Designing a minibinder for an EthD domain-containing protein

The target, an EthD domain-containing protein from Leotiomycetes, has the sequence: MPFNQALIKSKPGLTKEQFSDLWYAHAAIVTPMFLHGGVQYYAQIHGPLTNTSSPSTLDLSSWAGAAEKPPSKPSEKPDPQWLMDYYKEVVMADEKRFLDRESEEWFKRVEPGTVEGERRVIIEGGKSLIEIPENVMKVWREYEGRGQGEK

The starting binder, 66 residues long, is: MDAKKKFEKLFEKAKPFLTKEEKKKMKDFYYYAVMYGVLNEKFIEKFIKENFDESLAERILKALKQ

The target site combines helix residues (Val30, Met33, Phe34, Met84, Tyr87), strand residues (Ala67, Phe107, Arg109) and loops at Ser72 to Asp79 and Arg101 to Trp106. The binder meets it mainly with its second helix. All structures and binding outcomes here are computed, with no affinity measurements behind them.

Each variant is built on the running best and compared with it. Replacements are always in the binder.

What happens with Lys4 to Tyr, Tyr31 to Ala and Gly37 to Ser? Predicted binding is stronger, and all three are carried forward. In the second helix, Ala31 still rests on target Trp106 and Phe107 but gives up the tyrosine's contacts with Glu95, Leu99 and Arg101. Ser37, in the following loop, adds a hydrogen bond to target Asp79, while Tyr4 lies against target Arg109 as the lysine did. A smaller residue at 31 may let the helix seat better, though the replacements share the credit.

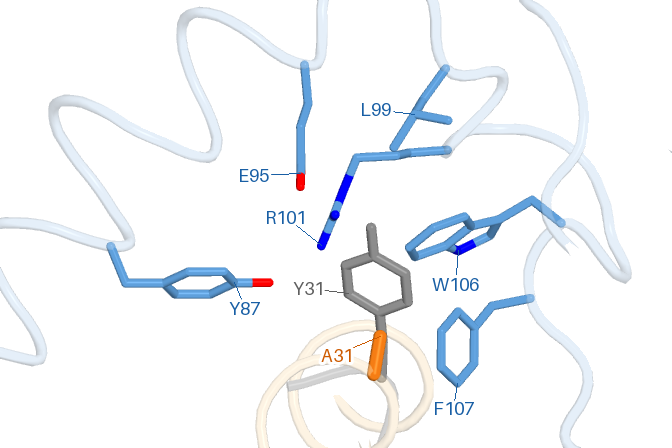
Tyr31 to Ala near target Glu95, Trp106 and Phe107, with the old side chain gray, the new one orange and target residues blue. The close-ups each come from a single predicted structure, whose polar contacts are dashed; the description keeps to bonds found in a majority of the models.

How do Lys15 to Ile, Ala31 to Phe and Ser37 to Asp fare? They are predicted to be strongly deleterious. No reliable bound arrangement emerges, so there are no new contacts to read. Plausibly, Phe31 restores unwelcome bulk and Asp37 is repelled by target Asp79.

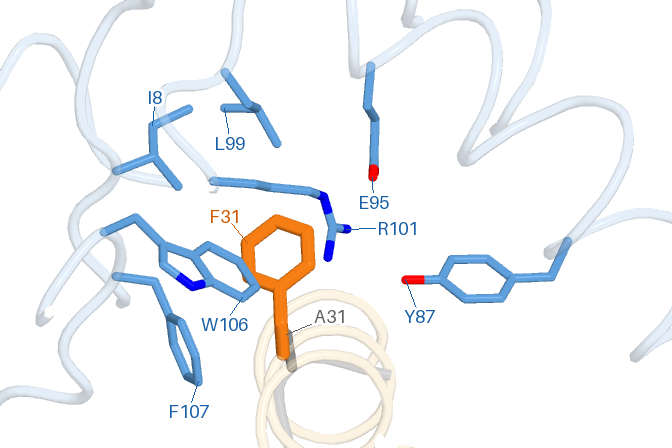
Ala31 to Phe near target Tyr87, Trp106 and Phe107.

What about Lys20 to His, Lys24 to Leu and Lys27 to Val, along the second helix? This variant comes out ahead in the prediction and becomes the running best. Lys20 only grazed the target, whereas His20 hydrogen-bonds to target Glu104 and the backbone of Glu102. Leu24 lies against both glutamates and removes a positive charge beside target Arg101. Val27 trades backbone hydrogen bonds for packing on target Glu104 and Trp106, and binder Lys23 gains a salt bridge to Glu104. This acidic loop seems to reward close fit as well as opposite charge.

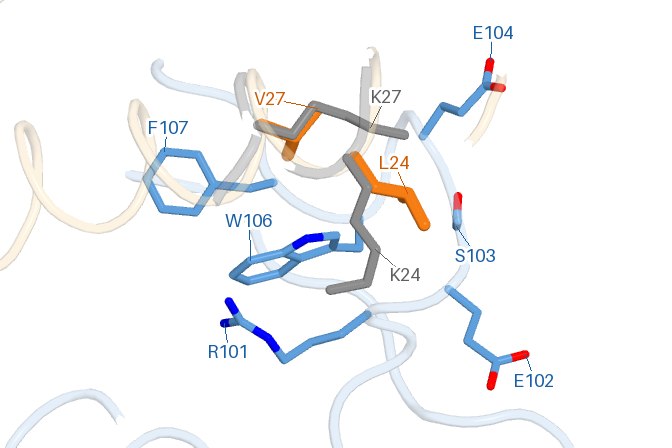
Lys27 to Val and Lys24 to Leu near target Arg101, Glu102, Glu104 and Trp106.

What follows from Asp28 to Arg, Ala31 to Leu and Tyr36 to Arg? The set is expected to hurt badly. Asp28 formed a salt bridge with target Arg101, and Arg28 puts a like charge there instead. Arg36 leaves target Val30, Phe34 and Tyr87 and pairs with Asp79. Leu31 keeps the alanine's partners, but the binder as a whole shifts. Repulsion and lost hydrophobic packing are both likely costs.

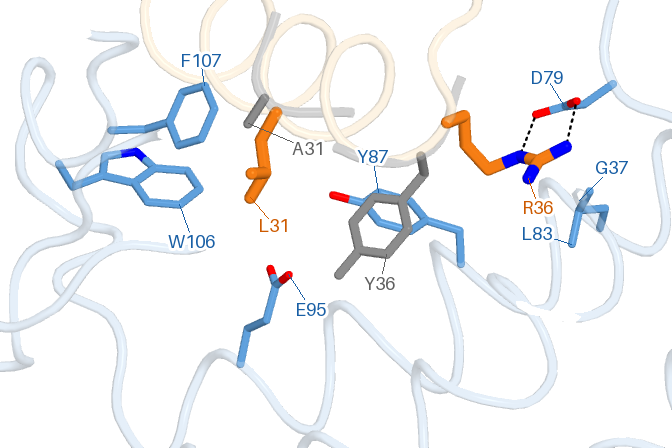
Tyr36 to Arg and Ala31 to Leu near target Asp79, Tyr87, Trp106 and Phe107.

Where do Glu8 to Asp, Tyr30 to Gln and Tyr32 to Lys lead? Predicted binding is much weaker. Asp8 preserves the salt bridge to target Arg109, but Gln30 loses the tyrosine's packing and hydrogen bond with that arginine. Tyr32 lay against target Asp79, Met84 and Tyr87 and hydrogen-bonded to Asp79, while Lys32 touches only Tyr87. Flexible polar chains probably substitute poorly for broad rings with a hydroxyl tip.

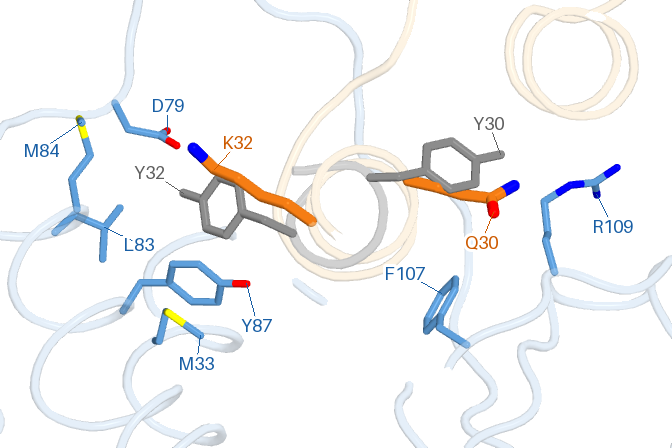
Tyr32 to Lys and Tyr30 to Gln near target Asp79, Met84, Tyr87, Phe107 and Arg109.

What is the effect of His20 to Pro, Met35 to Val and Phe43 to Asn? The variant falls far behind in the prediction. Proline forfeits the histidine's hydrogen bonds to the acidic loop. The shorter Val35 touches target Phe34 and Phe107 but no longer reaches Ala67. In the third helix, Phe43 covered target Glu76, Lys77 and Pro78, whereas Asn43 merely brushes Pro78.

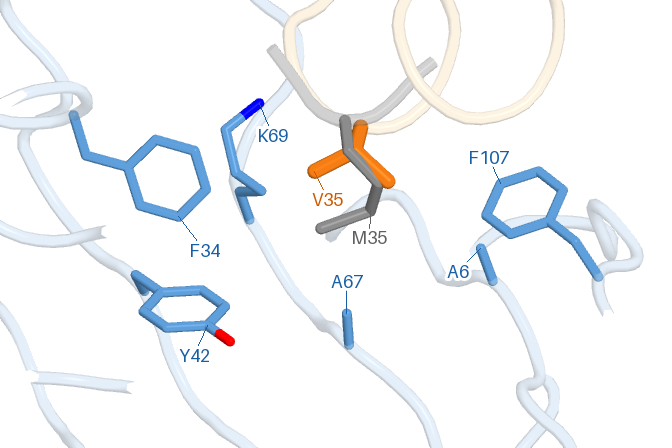
Met35 to Val near target Phe34, Ala67, Lys69 and Phe107.

How does the binder respond to Tyr30 to Asp, Val34 to Gln and Tyr36 to Val? Together they are predicted to be highly deleterious. Asp30 forms a salt bridge with target Arg109 and Gln34 hydrogen-bonds to it, but binder Glu8 loses its own bridge there. Val36 lets go of target Val30 and Phe34. New polar bonds need not be a net gain, particularly when they displace an existing partner.

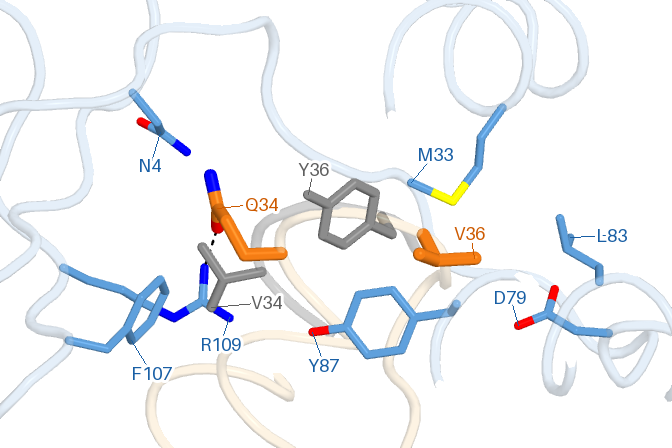
Tyr36 to Val and Val34 to Gln near target Met33, Tyr87, Phe107 and Arg109.

What do Lys23 to His, Asp28 to Trp and Phe43 to Gln bring? Predicted binding weakens sharply. His23 holds target Glu104 by a hydrogen bond in place of a salt bridge. Trp28 abandons target Arg101 for Met84, Tyr87, Lys88 and Met92, and Gln43 hardly reaches its loop. The tryptophan's extra packing apparently cannot offset the losses.

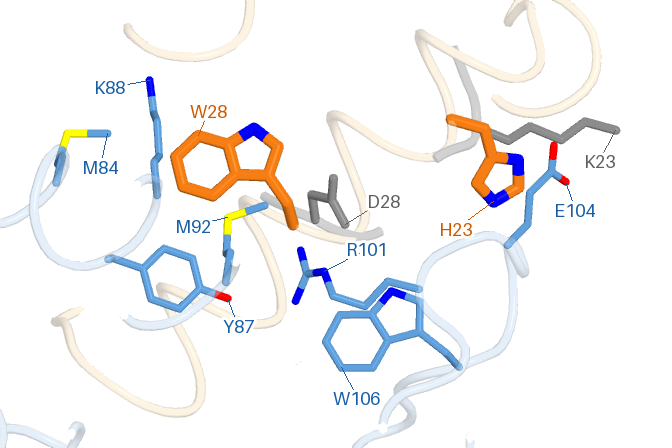
Asp28 to Trp and Lys23 to His near target Tyr87, Met92, Arg101 and Glu104.

And Asp28 to Ala, Tyr36 to Val and Phe43 to Tyr? These are predicted to be neutral, and the running best stays. Ala28 loses the bridge to target Arg101, Val36 retains target Met33 and Tyr87 and adds a backbone hydrogen bond with Ser72, and Tyr43 skims its loop. The thinner contacts do not explain the tie. Still, the bridge appears dispensable, and Val36 alone is unlikely to account for the earlier large drop.

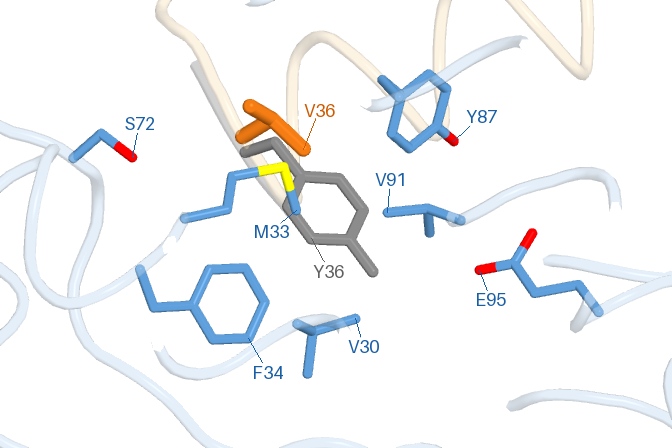
Tyr36 to Val near target Val30, Met33, Phe34 and Tyr87.

What comes of Val27 to Ile, Ser37 to Lys and Lys42 to Gly? The combination is expected to hurt. Ile27 keeps the valine's partners, target Glu104 and Trp106, and Lys37 turns the hydrogen bond with target Asp79 into a salt bridge. However, binder Val38 and Asn40 lose touch with target Ser75. Lys42 had little contact to lose, but glycine may loosen the third helix.

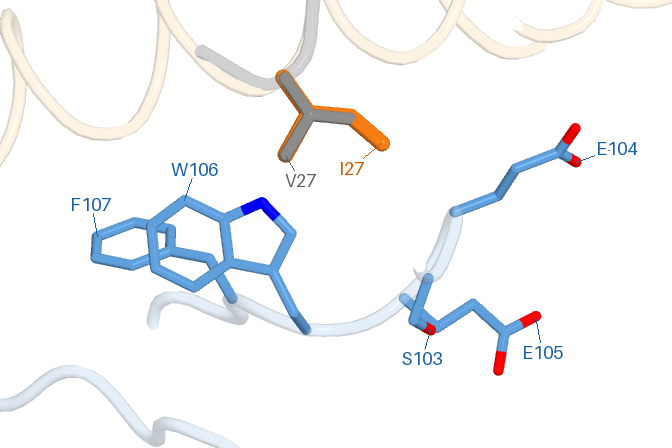
Val27 to Ile near target Glu104 and Trp106.

How do Leu24 to Pro, Tyr30 to Glu and Val34 to Phe turn out? They come out far behind in the prediction. The model finds no dependable placement for the binder. Proline may disrupt the second helix, while the other replacements alter residues that lay against target Phe107 and Arg109.

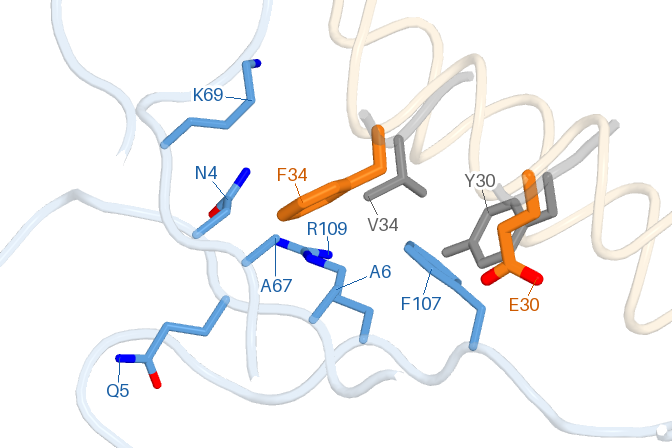
Val34 to Phe and Tyr30 to Glu near target Phe107 and Arg109.

What happens with Tyr36 to Phe and Phe43 to Lys? Predicted binding is about the same, so neither is kept. Phe36 covers target Val30, Met33, Phe34 and Tyr87 just as the tyrosine did, suggesting the hydroxyl matters little. Lys43 exchanges ring packing for a salt bridge to target Asp79 and a hydrogen bond to the Lys77 backbone, while binder Ser37 and Val38 lose contact with target Ser72.

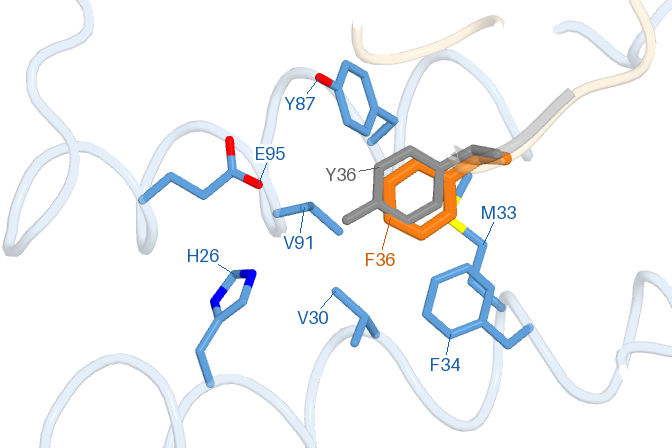
Tyr36 to Phe near target Val30, Met33, Phe34 and Tyr87.

What about Tyr30 to Arg, Tyr32 to Arg and Val38 to Leu? A large loss of binding is predicted. Arg30 keeps only a hydrogen bond to the backbone of target Phe107, and its charge is a poor match for nearby Arg109. Arg32 stays on target Met84 and Tyr87 but loses Asp79 despite their opposite charges. Val38 fitted against target Ser72, Pro74 and Ser75, whereas Leu38 just grazes Ser75.

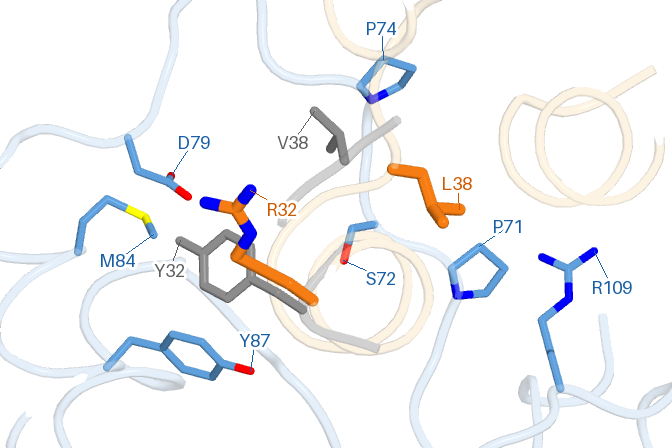
Tyr32 to Arg and Val38 to Leu near target Ser72, Pro74, Asp79 and Tyr87.

Where does Val27 to Ile lead when paired with Asp28 to Val? The pair is predicted to be strongly deleterious. Ile27 again keeps the same partners, while Val28 leaves target Arg101 for Met92. Since Ala28 was tolerated, the lost bridge seems an incomplete explanation. Crowding or helix strain from adjacent branched side chains is possible, but the contacts do not settle it.

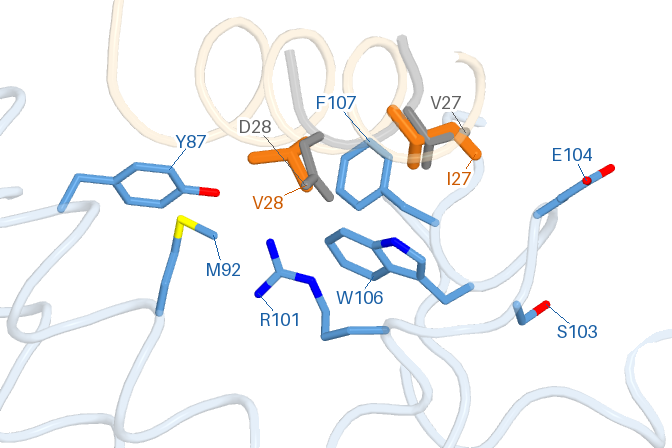
Val27 to Ile and Asp28 to Val near target Met92, Arg101, Glu104 and Trp106.

What is the result of His20 to Asn and Phe43 to Thr? Both together are expected to hurt considerably. Asn20 scarcely meets target Glu104 and lacks the histidine's hydrogen bonds, and Thr43 makes no lasting contact. These short side chains seem unable to reach the target loops on either side of the site.

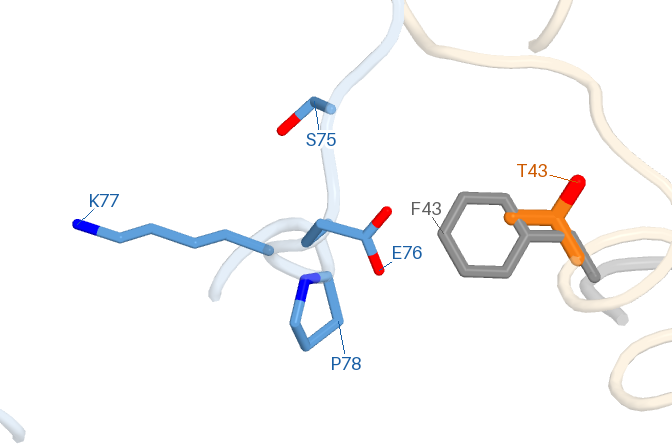
Phe43 to Thr near target Glu76, Lys77 and Pro78.

How do Phe11 to Arg and Phe43 to Arg fare? They are predicted to be beneficial, giving a new running best. In the first helix, Phe11 had no stable target contact, whereas Arg11 forms a salt bridge with target Glu105 and a hydrogen bond to the Glu104 backbone. Arg43 swaps ring packing for similar bonds to target Asp79 and the Lys77 backbone. Lys43 made those same contacts in a neutral variant, which hints that Arg11 matters without isolating it.

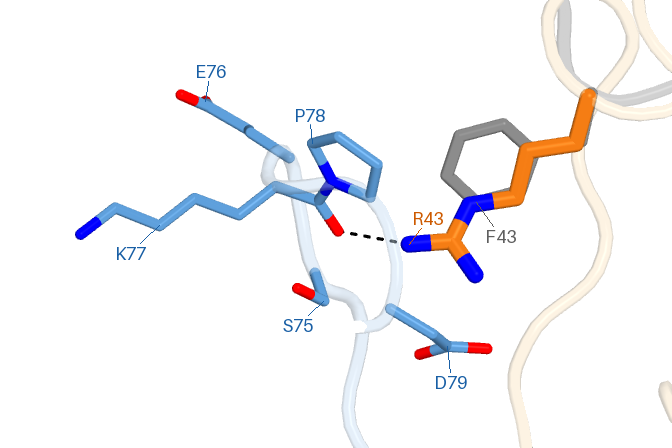
Phe43 to Arg near target Lys77, Pro78 and Asp79.

What follows from Glu8 to Pro, Arg11 to Phe and Val34 to Leu? Predicted binding is weaker. Pro8 loses the salt bridge to target Arg109, and returning to Phe11 removes the one to target Glu105. Leu34 packs on target Phe107 and Arg109 as valine did, though binder Tyr30 loses its hydrogen bond to Arg109. The first helix probably helps through these charge pairs.

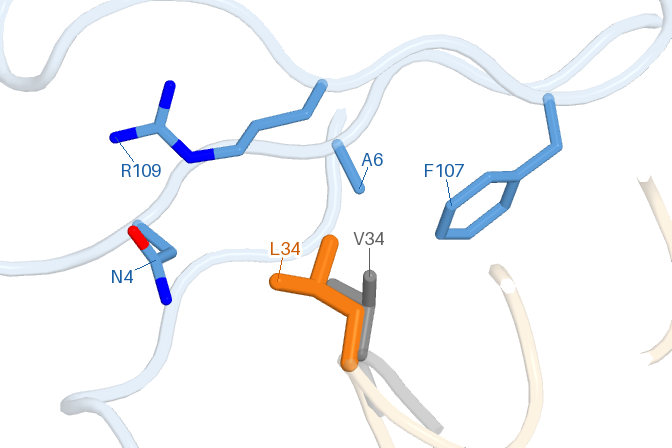
Val34 to Leu near target Phe107 and Arg109.

What do Lys5 to Tyr, Val27 to Tyr and Met35 to Leu do? The prediction puts them far behind. Position 5 barely meets the target either way. Tyr27 hydrogen-bonds along the target backbone from Glu104 to Phe107, but binder Arg11 trades target Glu105 for Glu104, and Leu35 leaves target Ala67 and Phe107 for Trp106. The large ring may gain its contacts at its neighbors' expense.

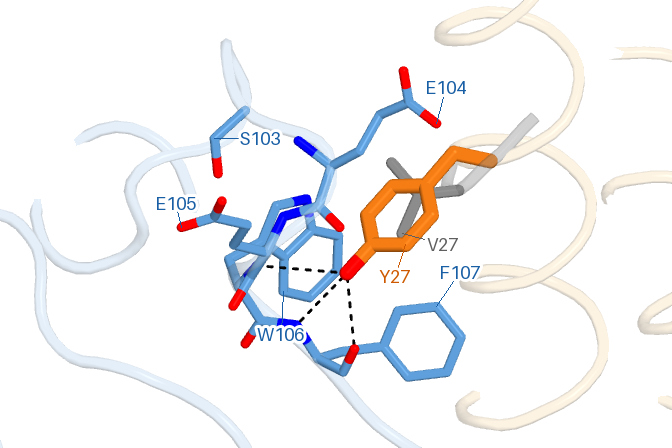
Val27 to Tyr near target Glu104, Glu105, Trp106 and Phe107.

The best design overall carries Lys4 to Tyr, Phe11 to Arg, Lys20 to His, Lys24 to Leu, Lys27 to Val, Tyr31 to Ala, Gly37 to Ser and Phe43 to Arg. Its predicted binding is much stronger than that of the start, and its interface is modelled with confidence. Its sequence is: MDAYKKFEKLREKAKPFLTHEEKLKMVDFYAYAVMYSVLNEKRIEKFIKENFDESLAERILKALKQ

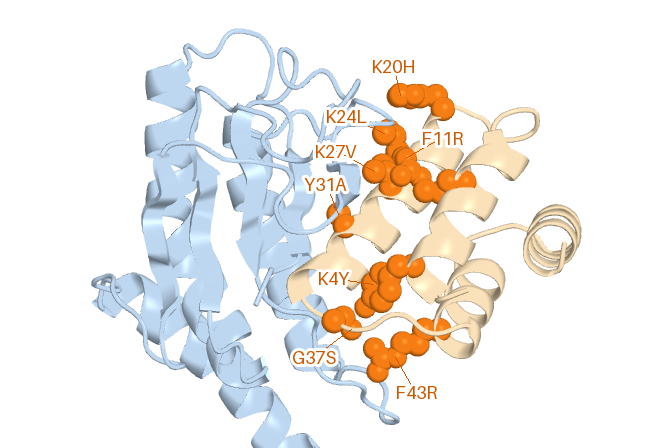
The final complex, with the target pale blue, the binder pale orange and side chains that differ from the start as orange spheres.

Because replacements came in groups, the preferences at single positions are inferences. The predictions favor a second helix with compact Val27 and Ala31 against target Trp106, Val34 against target Phe107, and a long Met35 reaching target Ala67. They favor tyrosine at binder position 30, beside target Arg109, and at 32, between target Asp79 and Tyr87. Binder position 36 suits a hydrophobic side chain against target Met33 and Tyr87, with tyrosine, phenylalanine and, in one setting, valine tolerated.

Around this core, the predictions favor side chains that reach the target's charged groups and backbone. Binder Arg11, His20, Lys23 and Leu24 engage target Glu102 to Glu105, Ser37 and Arg43 meet target Asp79, and Glu8 and Asp28 pair with target Arg109 and Arg101. They disfavor added bulk at binder positions 27, 28 and 31, loss of the tyrosines at 30 and 32, short polar residues at 43, and proline in the contacting helices.